# Fitting a minibinder to an acidic strand edge

An exposed strand edge offers backbone hydrogen bonds, but a binder must also accommodate the side chains around it. On this target, a DUF695 domain-containing protein from Chryseobacterium, those mixed acidic residues with oily patches that are costly to leave wet.

Target sequence: MTEDLRNIITEQDEWSIAEGENNQHLFILRFRPHLLPFVKTQKYNNRLIVLLEYKTITSDLLPSDDQLELFERIENDIITEIENNLSSVLAFVYTGNGKREWHFYTQNIQEAEHKINKVLDRINYSETIQLQEEEDPEWQEYHSVLLGAED

The 73-residue starting minibinder: MSLPLSEELLAELAAEFGDEIEPRLDTVMYYGGAEARPLATVPPASRELSARVSDAAIRIARKYLARQRRRAQ

Predicted complex (target, then binder):
Amino acid sequence: MTEDLRNIITEQDEWSIAEGENNQHLFILRFRPHLLPFVKTQKYNNRLIVLLEYKTITSDLLPSDDQLELFERIENDIITEIENNLSSVLAFVYTGNGKREWHFYTQNIQEAEHKINKVLDRINYSETIQLQEEEDPEWQEYHSVLLGAED
Amino acid sequence: MSLPLSEELLAELAAEFGDEIEPRLDTVMYYGGAEARPLATVPPASRELSARVSDAAIRIARKYLARQRRRAQ
Repeated sequence: MTEDLRNIITEQDEWSIAEGENNQHLFILRFRPHLLPFVKTQKYNNRLIVLLEYKTITSDLLPSDDQLELFERIENDIITEIENNLSSVLAFVYTGNGKREWHFYTQNIQEAEHKINKVLDRINYSETIQLQEEEDPEWQEYHSVLLGAED
Repeated sequence: MSLPLSEELLAELAAEFGDEIEPRLDTVMYYGGAEARPLATVPPASRELSARVSDAAIRIARKYLARQRRRAQ
């Protein structure tokens, strides 16, 4: 089943998109609903969050077109660096309330942070991008995203 | 307290992406204690497409929310 993990994030890589609202501000979730095989390995015990707090000028707190283009470049570069060897996987992405969050699960937090920092050093972005980590061996945050989708 | 934006987002996403997405309207989701509504599934081998669909949803939402603000004034 471990060779099937690569297929899940390549040939069988399906995404879902959802809209939500927190404190009357819209957010968009984008997520991979089929990562339970990764959870079952018990090797991806840390959630690594790449947090970008973007400036907003409208009360909807959503990013501009230029900001969205930047976020897409950041995501593409990070995925290229960290998913090829299956040591890390992007599980879901949050956008809203002045925040863009990429949530990864990883087998090796130090390796993942190093590779992500290499990408971020190449990107000449004026705002601070933070890396946060949490132990999440049961993937509780991911399951909260999935729970509404499973019934 | 419905989310009428979900219907407008889906309609405009369907117009922009056509058969590249499949609408999803059936299950309520949760994140951080907030309800979320599925809008679409992006078929396999297409992370980059999913980002474009999500970005389009954000652009459409900005336009709709700006219109709502003007009406409320």

The binder paired its second strand with the target's W15, I17 and E19, and laid its second helix across the neighboring surface. All structures and binding outcomes here were computed, not measured.

## Step 1: M29A/Y31I/R47L

With M29A/Y31I/R47L applied, predicted binding held about level. The binder's first strand lost packing on the target's A18 and F31 and hydrogen bonds to its E101 and E141, while L47, in the second helix, gave up a salt bridge to target E75. A new backbone bond to target V145 may have compensated. The starting design stayed.

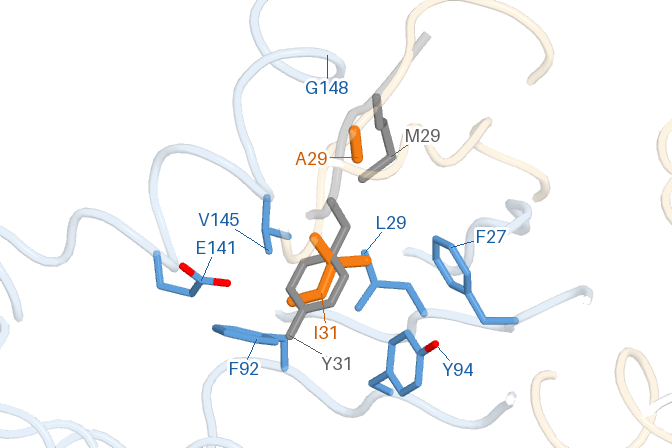
Y31I and M29A near target F27, F92, Y94 and V145, with old side chains gray, new ones orange and target residues blue. In every panel, a dashed line is a polar contact in that particular model; the text follows the consensus of the predictions, so the two can differ.

## Step 2: M29D/R69K

As a pair, M29D/R69K appeared binding-neutral in the model and was not kept. Aspartate left methionine's hydrophobic contacts behind, and lysine, late in the second helix, held target S59 but lost the salt bridge to D60. These losses left the even result unexplained.

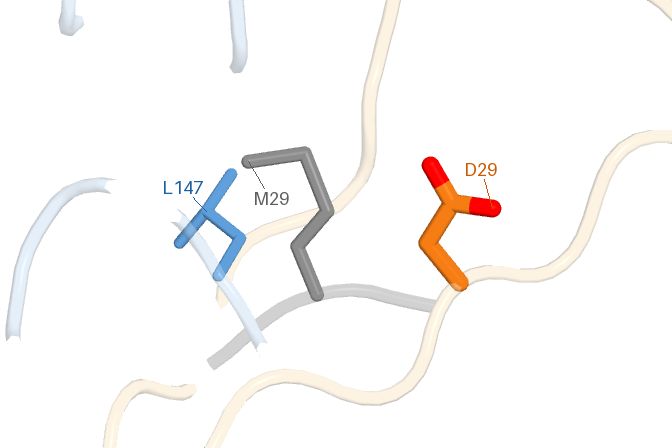
M29D near target L147, with the old binder overlaid on the new pose.

## Step 3: E35A/R37Q

The E35A/R37Q variant had predicted binding on par with the starting design, which remained in place. In the second strand, position 35 only grazed the target either way, and position 37 bonded to target E19 through its backbone, which glutamine could do equally well.

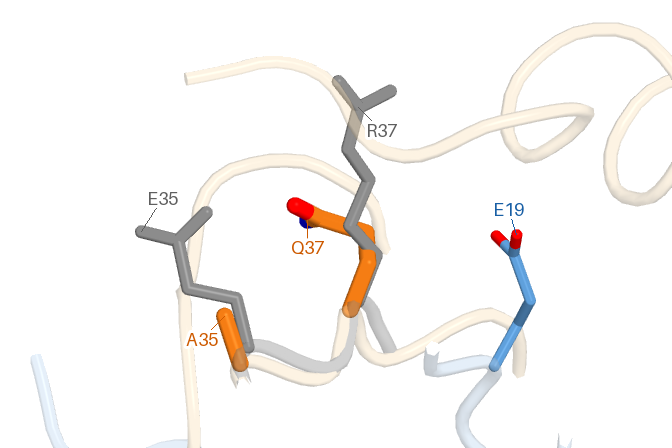
E35A and R37Q beside target E19.

## Step 4: S50E/R62I

With S50E/R62I applied to the second helix, binding was predicted to weaken. Glutamate formed a salt bridge with target R30 but sat near the like charge of E75. Isoleucine could not replace arginine's hydrogen bond to the target's P63 backbone or its salt bridge to D65. Both changes were dropped.

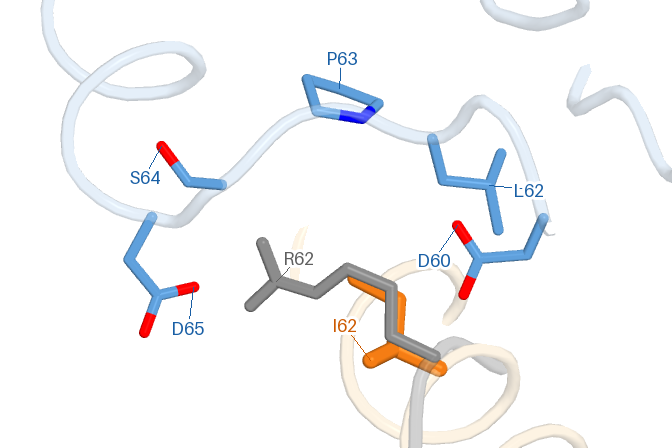
R62I beside target L62, P63, S64 and D65.

## Step 5: P38L/S54A

Taken together, P38L/S54A appeared to favor binding in the model and became the best design so far. Both original residues had made little contact. Leucine in the second strand now reached target F31, and alanine in the second helix settled against target I17 and R30. Leucine probably suited a strand better than proline, and alanine a helix better than serine.

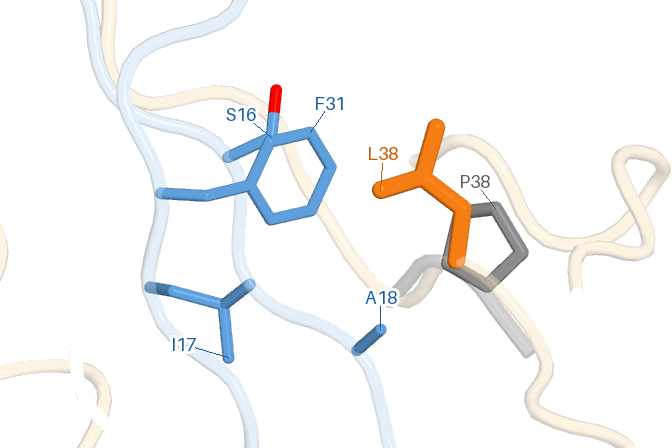
P38L near target I17, A18 and F31.

## Step 6: M29F/T41Y

The M29F/T41Y variant was predicted to bind more strongly than the best design so far, and replaced it. Phenylalanine kept the target's A18 and V145, traded its F31 for L29 and added G148, plausibly covering that nonpolar patch better. In the second strand, tyrosine exchanged threonine's hydrogen bond to target S16 for one to E14.

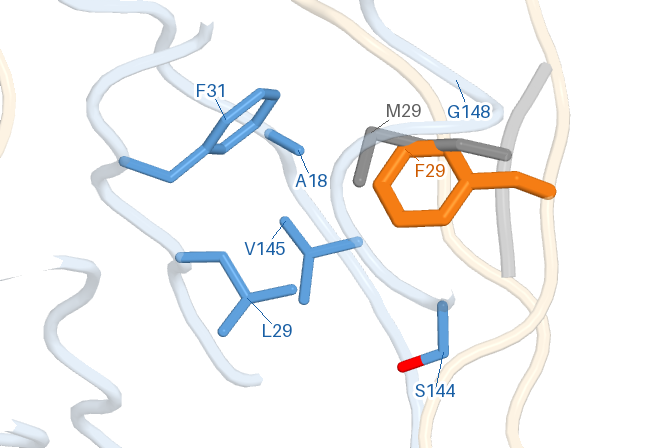
M29F among target A18, L29, F31, V145 and G148.

## Step 7: L38F/L39M

Once L38F/L39M was applied, modelled binding weakened, so neither was retained. Phenylalanine added target S16 to its F31 contact, and methionine reproduced leucine's contacts along the strand edge. Those contacts offered no explanation, though elsewhere binder L3 slipped off target E19 and G20.

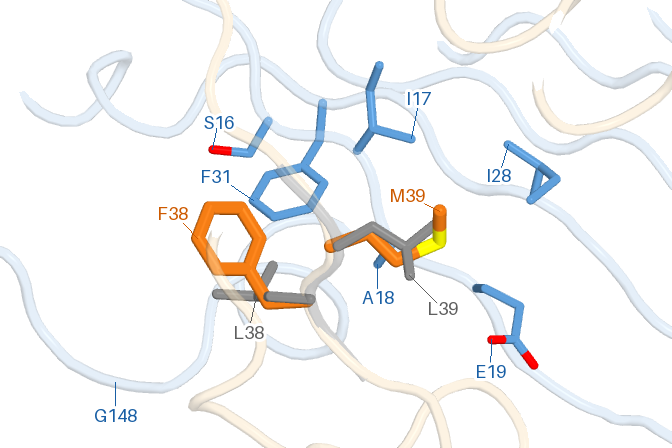
L38F and L39M along target S16, I17, A18, E19 and F31.

## Step 8: Y30T/D55I

In combination, Y30T/D55I appeared to disfavor predicted binding and was set aside. Position 30, in the first strand, stayed peripheral. Isoleucine removed a like-charge pairing with target E72 and kept L68, but neighboring helix residues lost packing, perhaps because a beta-branched side chain sat poorly there.

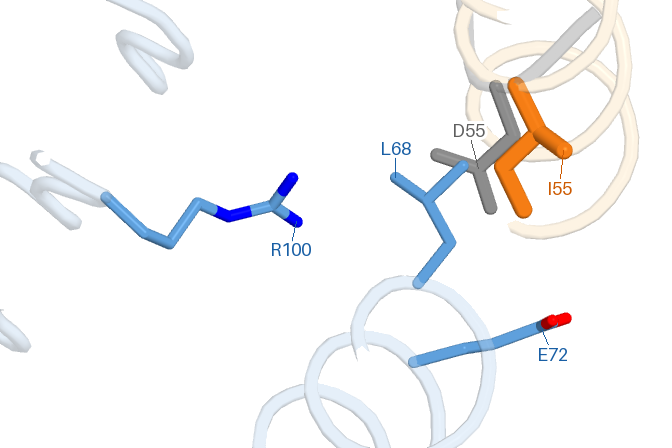
D55I near target L68, E72 and R100.

## Step 9: F29M/Y41E

For F29M/Y41E, computed binding was weaker than in the best design so far, which stood. Methionine returned to its original contacts, while glutamate lost tyrosine's hold on target E14, perhaps repelled by a fellow acid. Again the two positions moved together, so their contributions could not be separated.

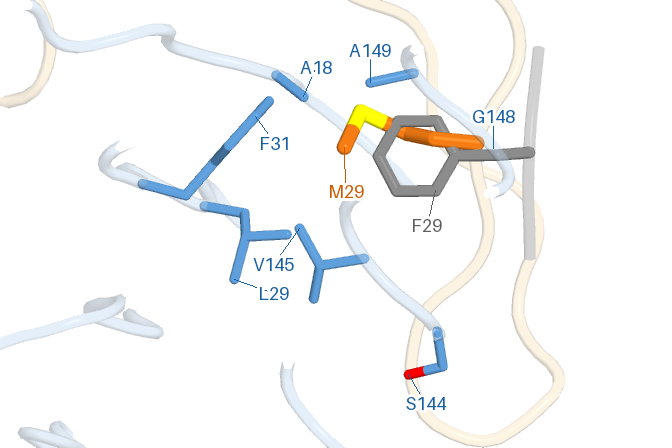
F29M among target A18, L29, F31 and V145.

## Step 10: L39R/E48F/A54T

With L39R/E48F/A54T applied, predicted binding fell sharply, and all were discarded. Arginine gained a salt bridge to target E19 but surrendered packing on I17 and A18. In the second helix, phenylalanine reached target N76, and threonine left target I17 for I28 and a hydrogen bond to R30. Lost hydrophobic cover around target I17 may have outweighed these gains.

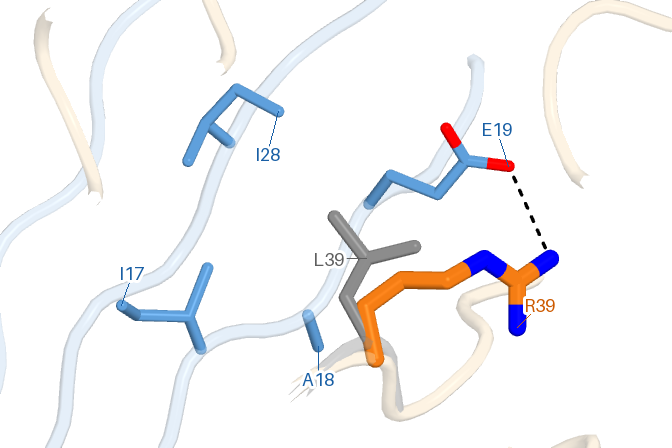
L39R beside target I17, A18 and E19.

## Step 11: L9Y/V53I

Together, L9Y/V53I appeared to disfavor binding heavily in the model and went no further. Tyrosine in the first helix added a hydrogen bond to target E19, and isoleucine in the second packed on target I17. Binder S6 lost its backbone bond to E19, but the contacts hardly explained so large a drop.

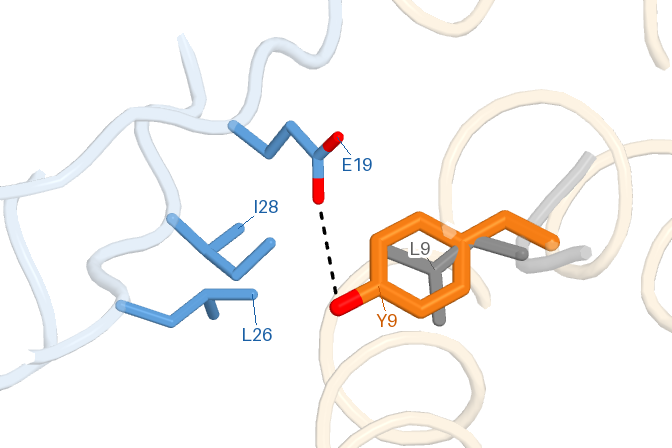
L9Y near target E19, L26 and I28.

## Step 12: L39M/S50L

The L39M/S50L variant had far weaker predicted binding than the best design so far and was dropped. Methionine again matched leucine's contacts. L50 kept target W15 but lost serine's hydrogen bond to R30, while binder V42 and R47 came off W15. Extra bulk at 50 may have crowded this corner.

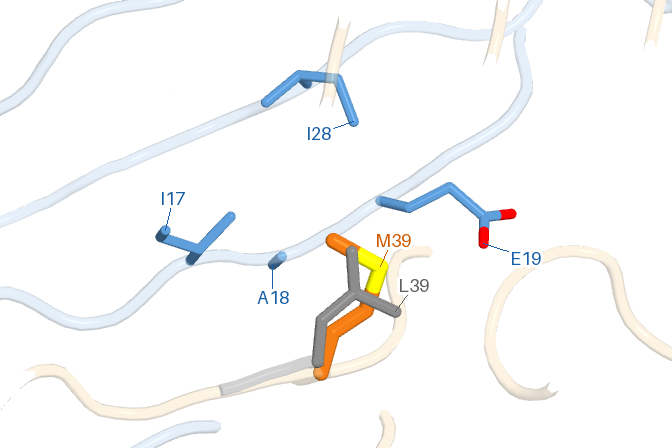
L39M beside target I17, A18, E19 and I28.

## Step 13: V42L/I58V

When V42L/I58V was applied, computed binding weakened, and the pair was not kept. Leucine preserved the strand pairing with target W15 and added I17. The shorter valine in the second helix no longer reached target T95, possibly underfilling the pocket formed with I28, L62, P63 and L68.

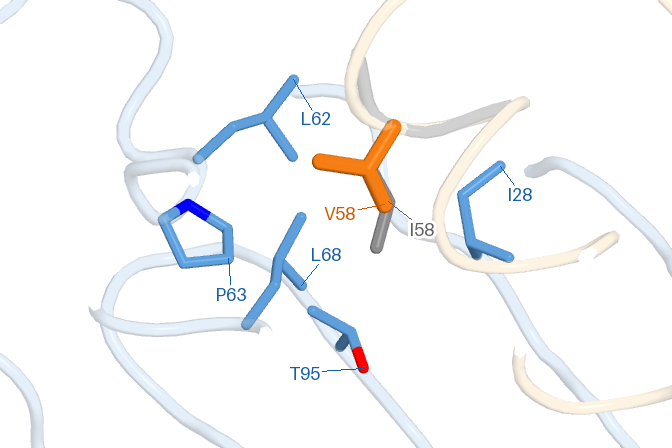
I58V among target I28, L62, P63, L68 and T95.

## Step 14: Y31I/P44T

As a pair, Y31I/P44T appeared to disfavor modelled binding and was left behind. Isoleucine gained target F27 but lost F92, Y94 and the hydrogen bond to E141. In the loop, threonine traded proline's packing on target Q12 and E14 for a backbone bond to D13. Y31I had been tolerated in step 1, so it could not simply be blamed.

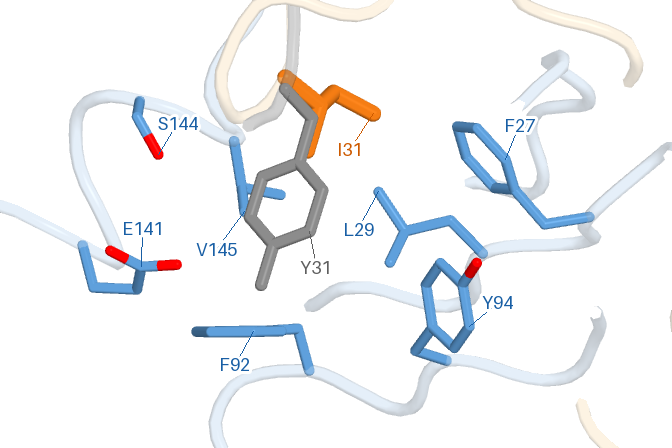
Y31I near target F27, L29, F92, Y94 and E141.

## Step 15: L3T/T27Y

Predicted binding of the L3T/T27Y variant was weaker than that of the best design so far, which stayed. Leucine in the first helix had rested on target E19, G20 and E21, and threonine in a loop on target G148. Neither replacement kept a stable contact, a likely reason for the decline.

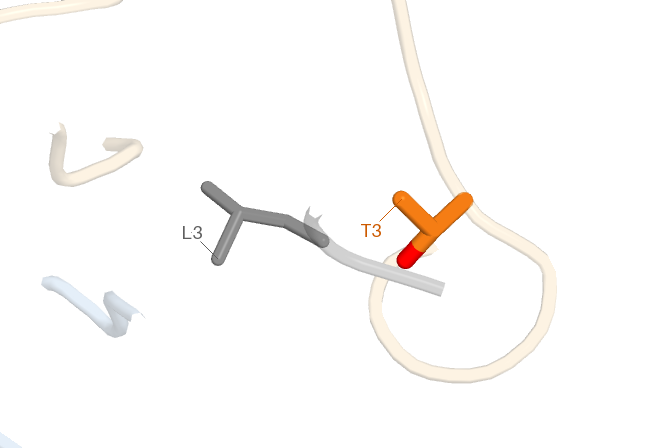
L3T, with the old binder overlaid on the new pose and no target residue near enough to draw.

## Step 16: M1L/A40V/A45S

With M1L/A40V/A45S applied, binding was predicted to strengthen, making this the best design so far. The previously detached N-terminus lay on target E19 and G20, replacing binder L3, and bonded to E21. Strand-friendly valine added packing on target I17, and serine in the loop made a backbone bond to target D13. Any of these could have helped.

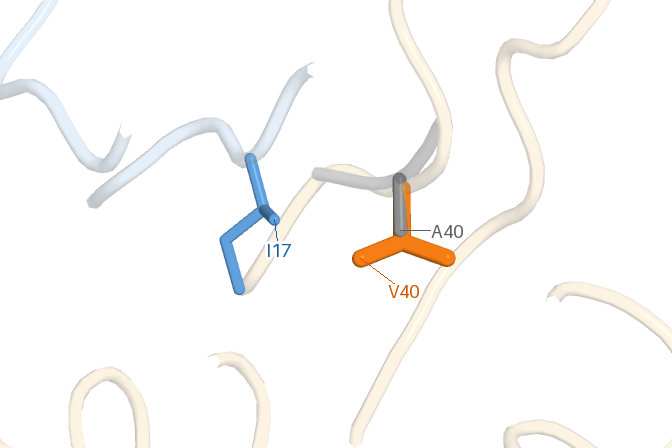
A40V against target I17.

## Step 17: G32R/A51Q

Taken together, G32R/A51Q appeared binding-neutral in the model and was not adopted. Arginine reached from a previously idle loop position to form salt bridges with target E101 and E141. Glutamine in the second helix hydrogen-bonded to target E75 and N76. Such bonds may only have repaid the cost of displacing water.

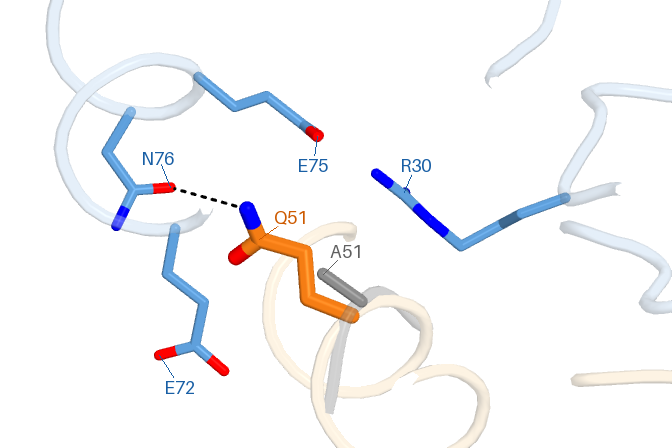
A51Q near target R30, E72, E75 and N76.

## Step 18: Y30R/G32R/A51Q

The Y30R/G32R/A51Q variant had computed binding on par with the best design so far, which again stayed. The salt bridges from position 32 recurred, as did glutamine's bond to target N76. Arginine at binder position 30, like tyrosine, only brushed target S144, consistent with its adding nothing evident.

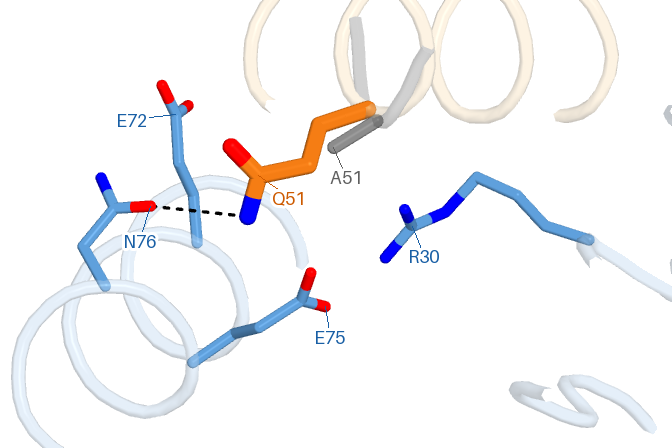
A51Q beside target E72, E75 and N76.

## Step 19: L9I/G32R

With L9I/G32R applied, predicted binding persisted about unchanged, and neither was kept. Isoleucine, like leucine, only skimmed target E19. Arginine paired with target E141 but also approached the target's positively charged R47, possibly offsetting that attraction.

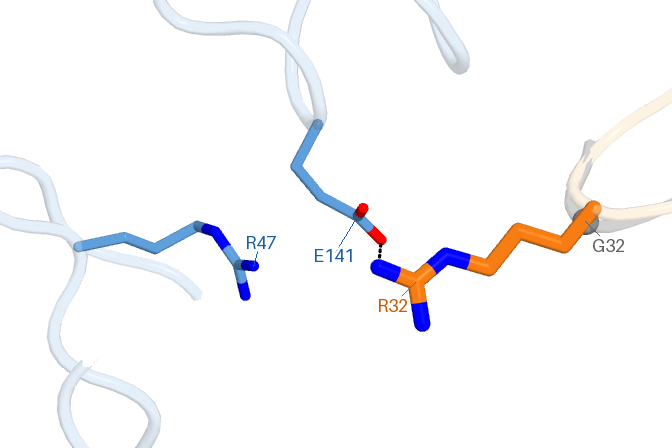
G32R near target R47 and E141.

## The resulting design

The overall best came from step 16 and carried M1L/M29F/P38L/A40V/T41Y/A45S/S54A. Its modelled interface was confident, and its predicted binding was far better than the starting design's.

Final sequence: LSLPLSEELLAELAAEFGDEIEPRLDTVFYYGGAEARLLVYVPPSSRELSARVADAAIRIARKYLARQRRRAQ

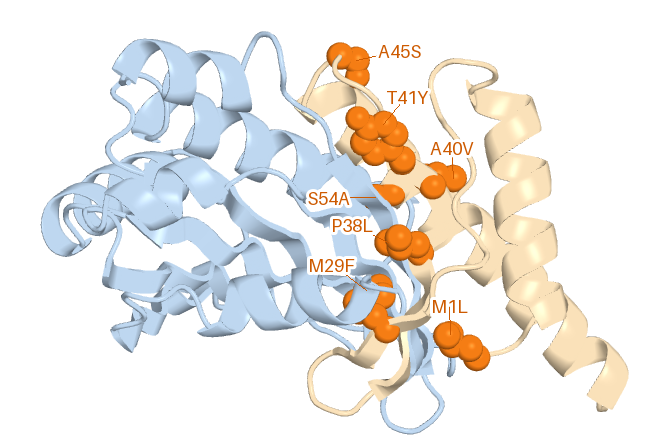
The final complex, with the target pale blue, the binder pale orange and side chains that differ from the start as orange spheres.

## What this target wants

The predictions favored backbone pairing along the target's D13 to E21, supported by nonpolar binder side chains: leucine at 38 and 39, and valine at 40 and 42. Aromatic F29 and Y31 covered the target's patch around L29 and V145, although smaller residues were sometimes tolerated. Binder Y41 engaged target E14, and L1 covered target E19 and G20.

On the second helix, the predictions favored small residues facing target R30, serine at 50 and alanine at 54, with isoleucine filling the pocket at 58. Binder R62 met target D65, while the arginines at 47 and 69 also paired with acids but seemed more replaceable.

Because changes came in groups, the warnings are inferences. The predictions argued against bulk at binder positions 50 and 54, replacing L39, shortening I58, removing R62, placing an acid at 41, and combining L9Y with V53I. Extra polar contacts from positions 32 and 51 brought no predicted gain.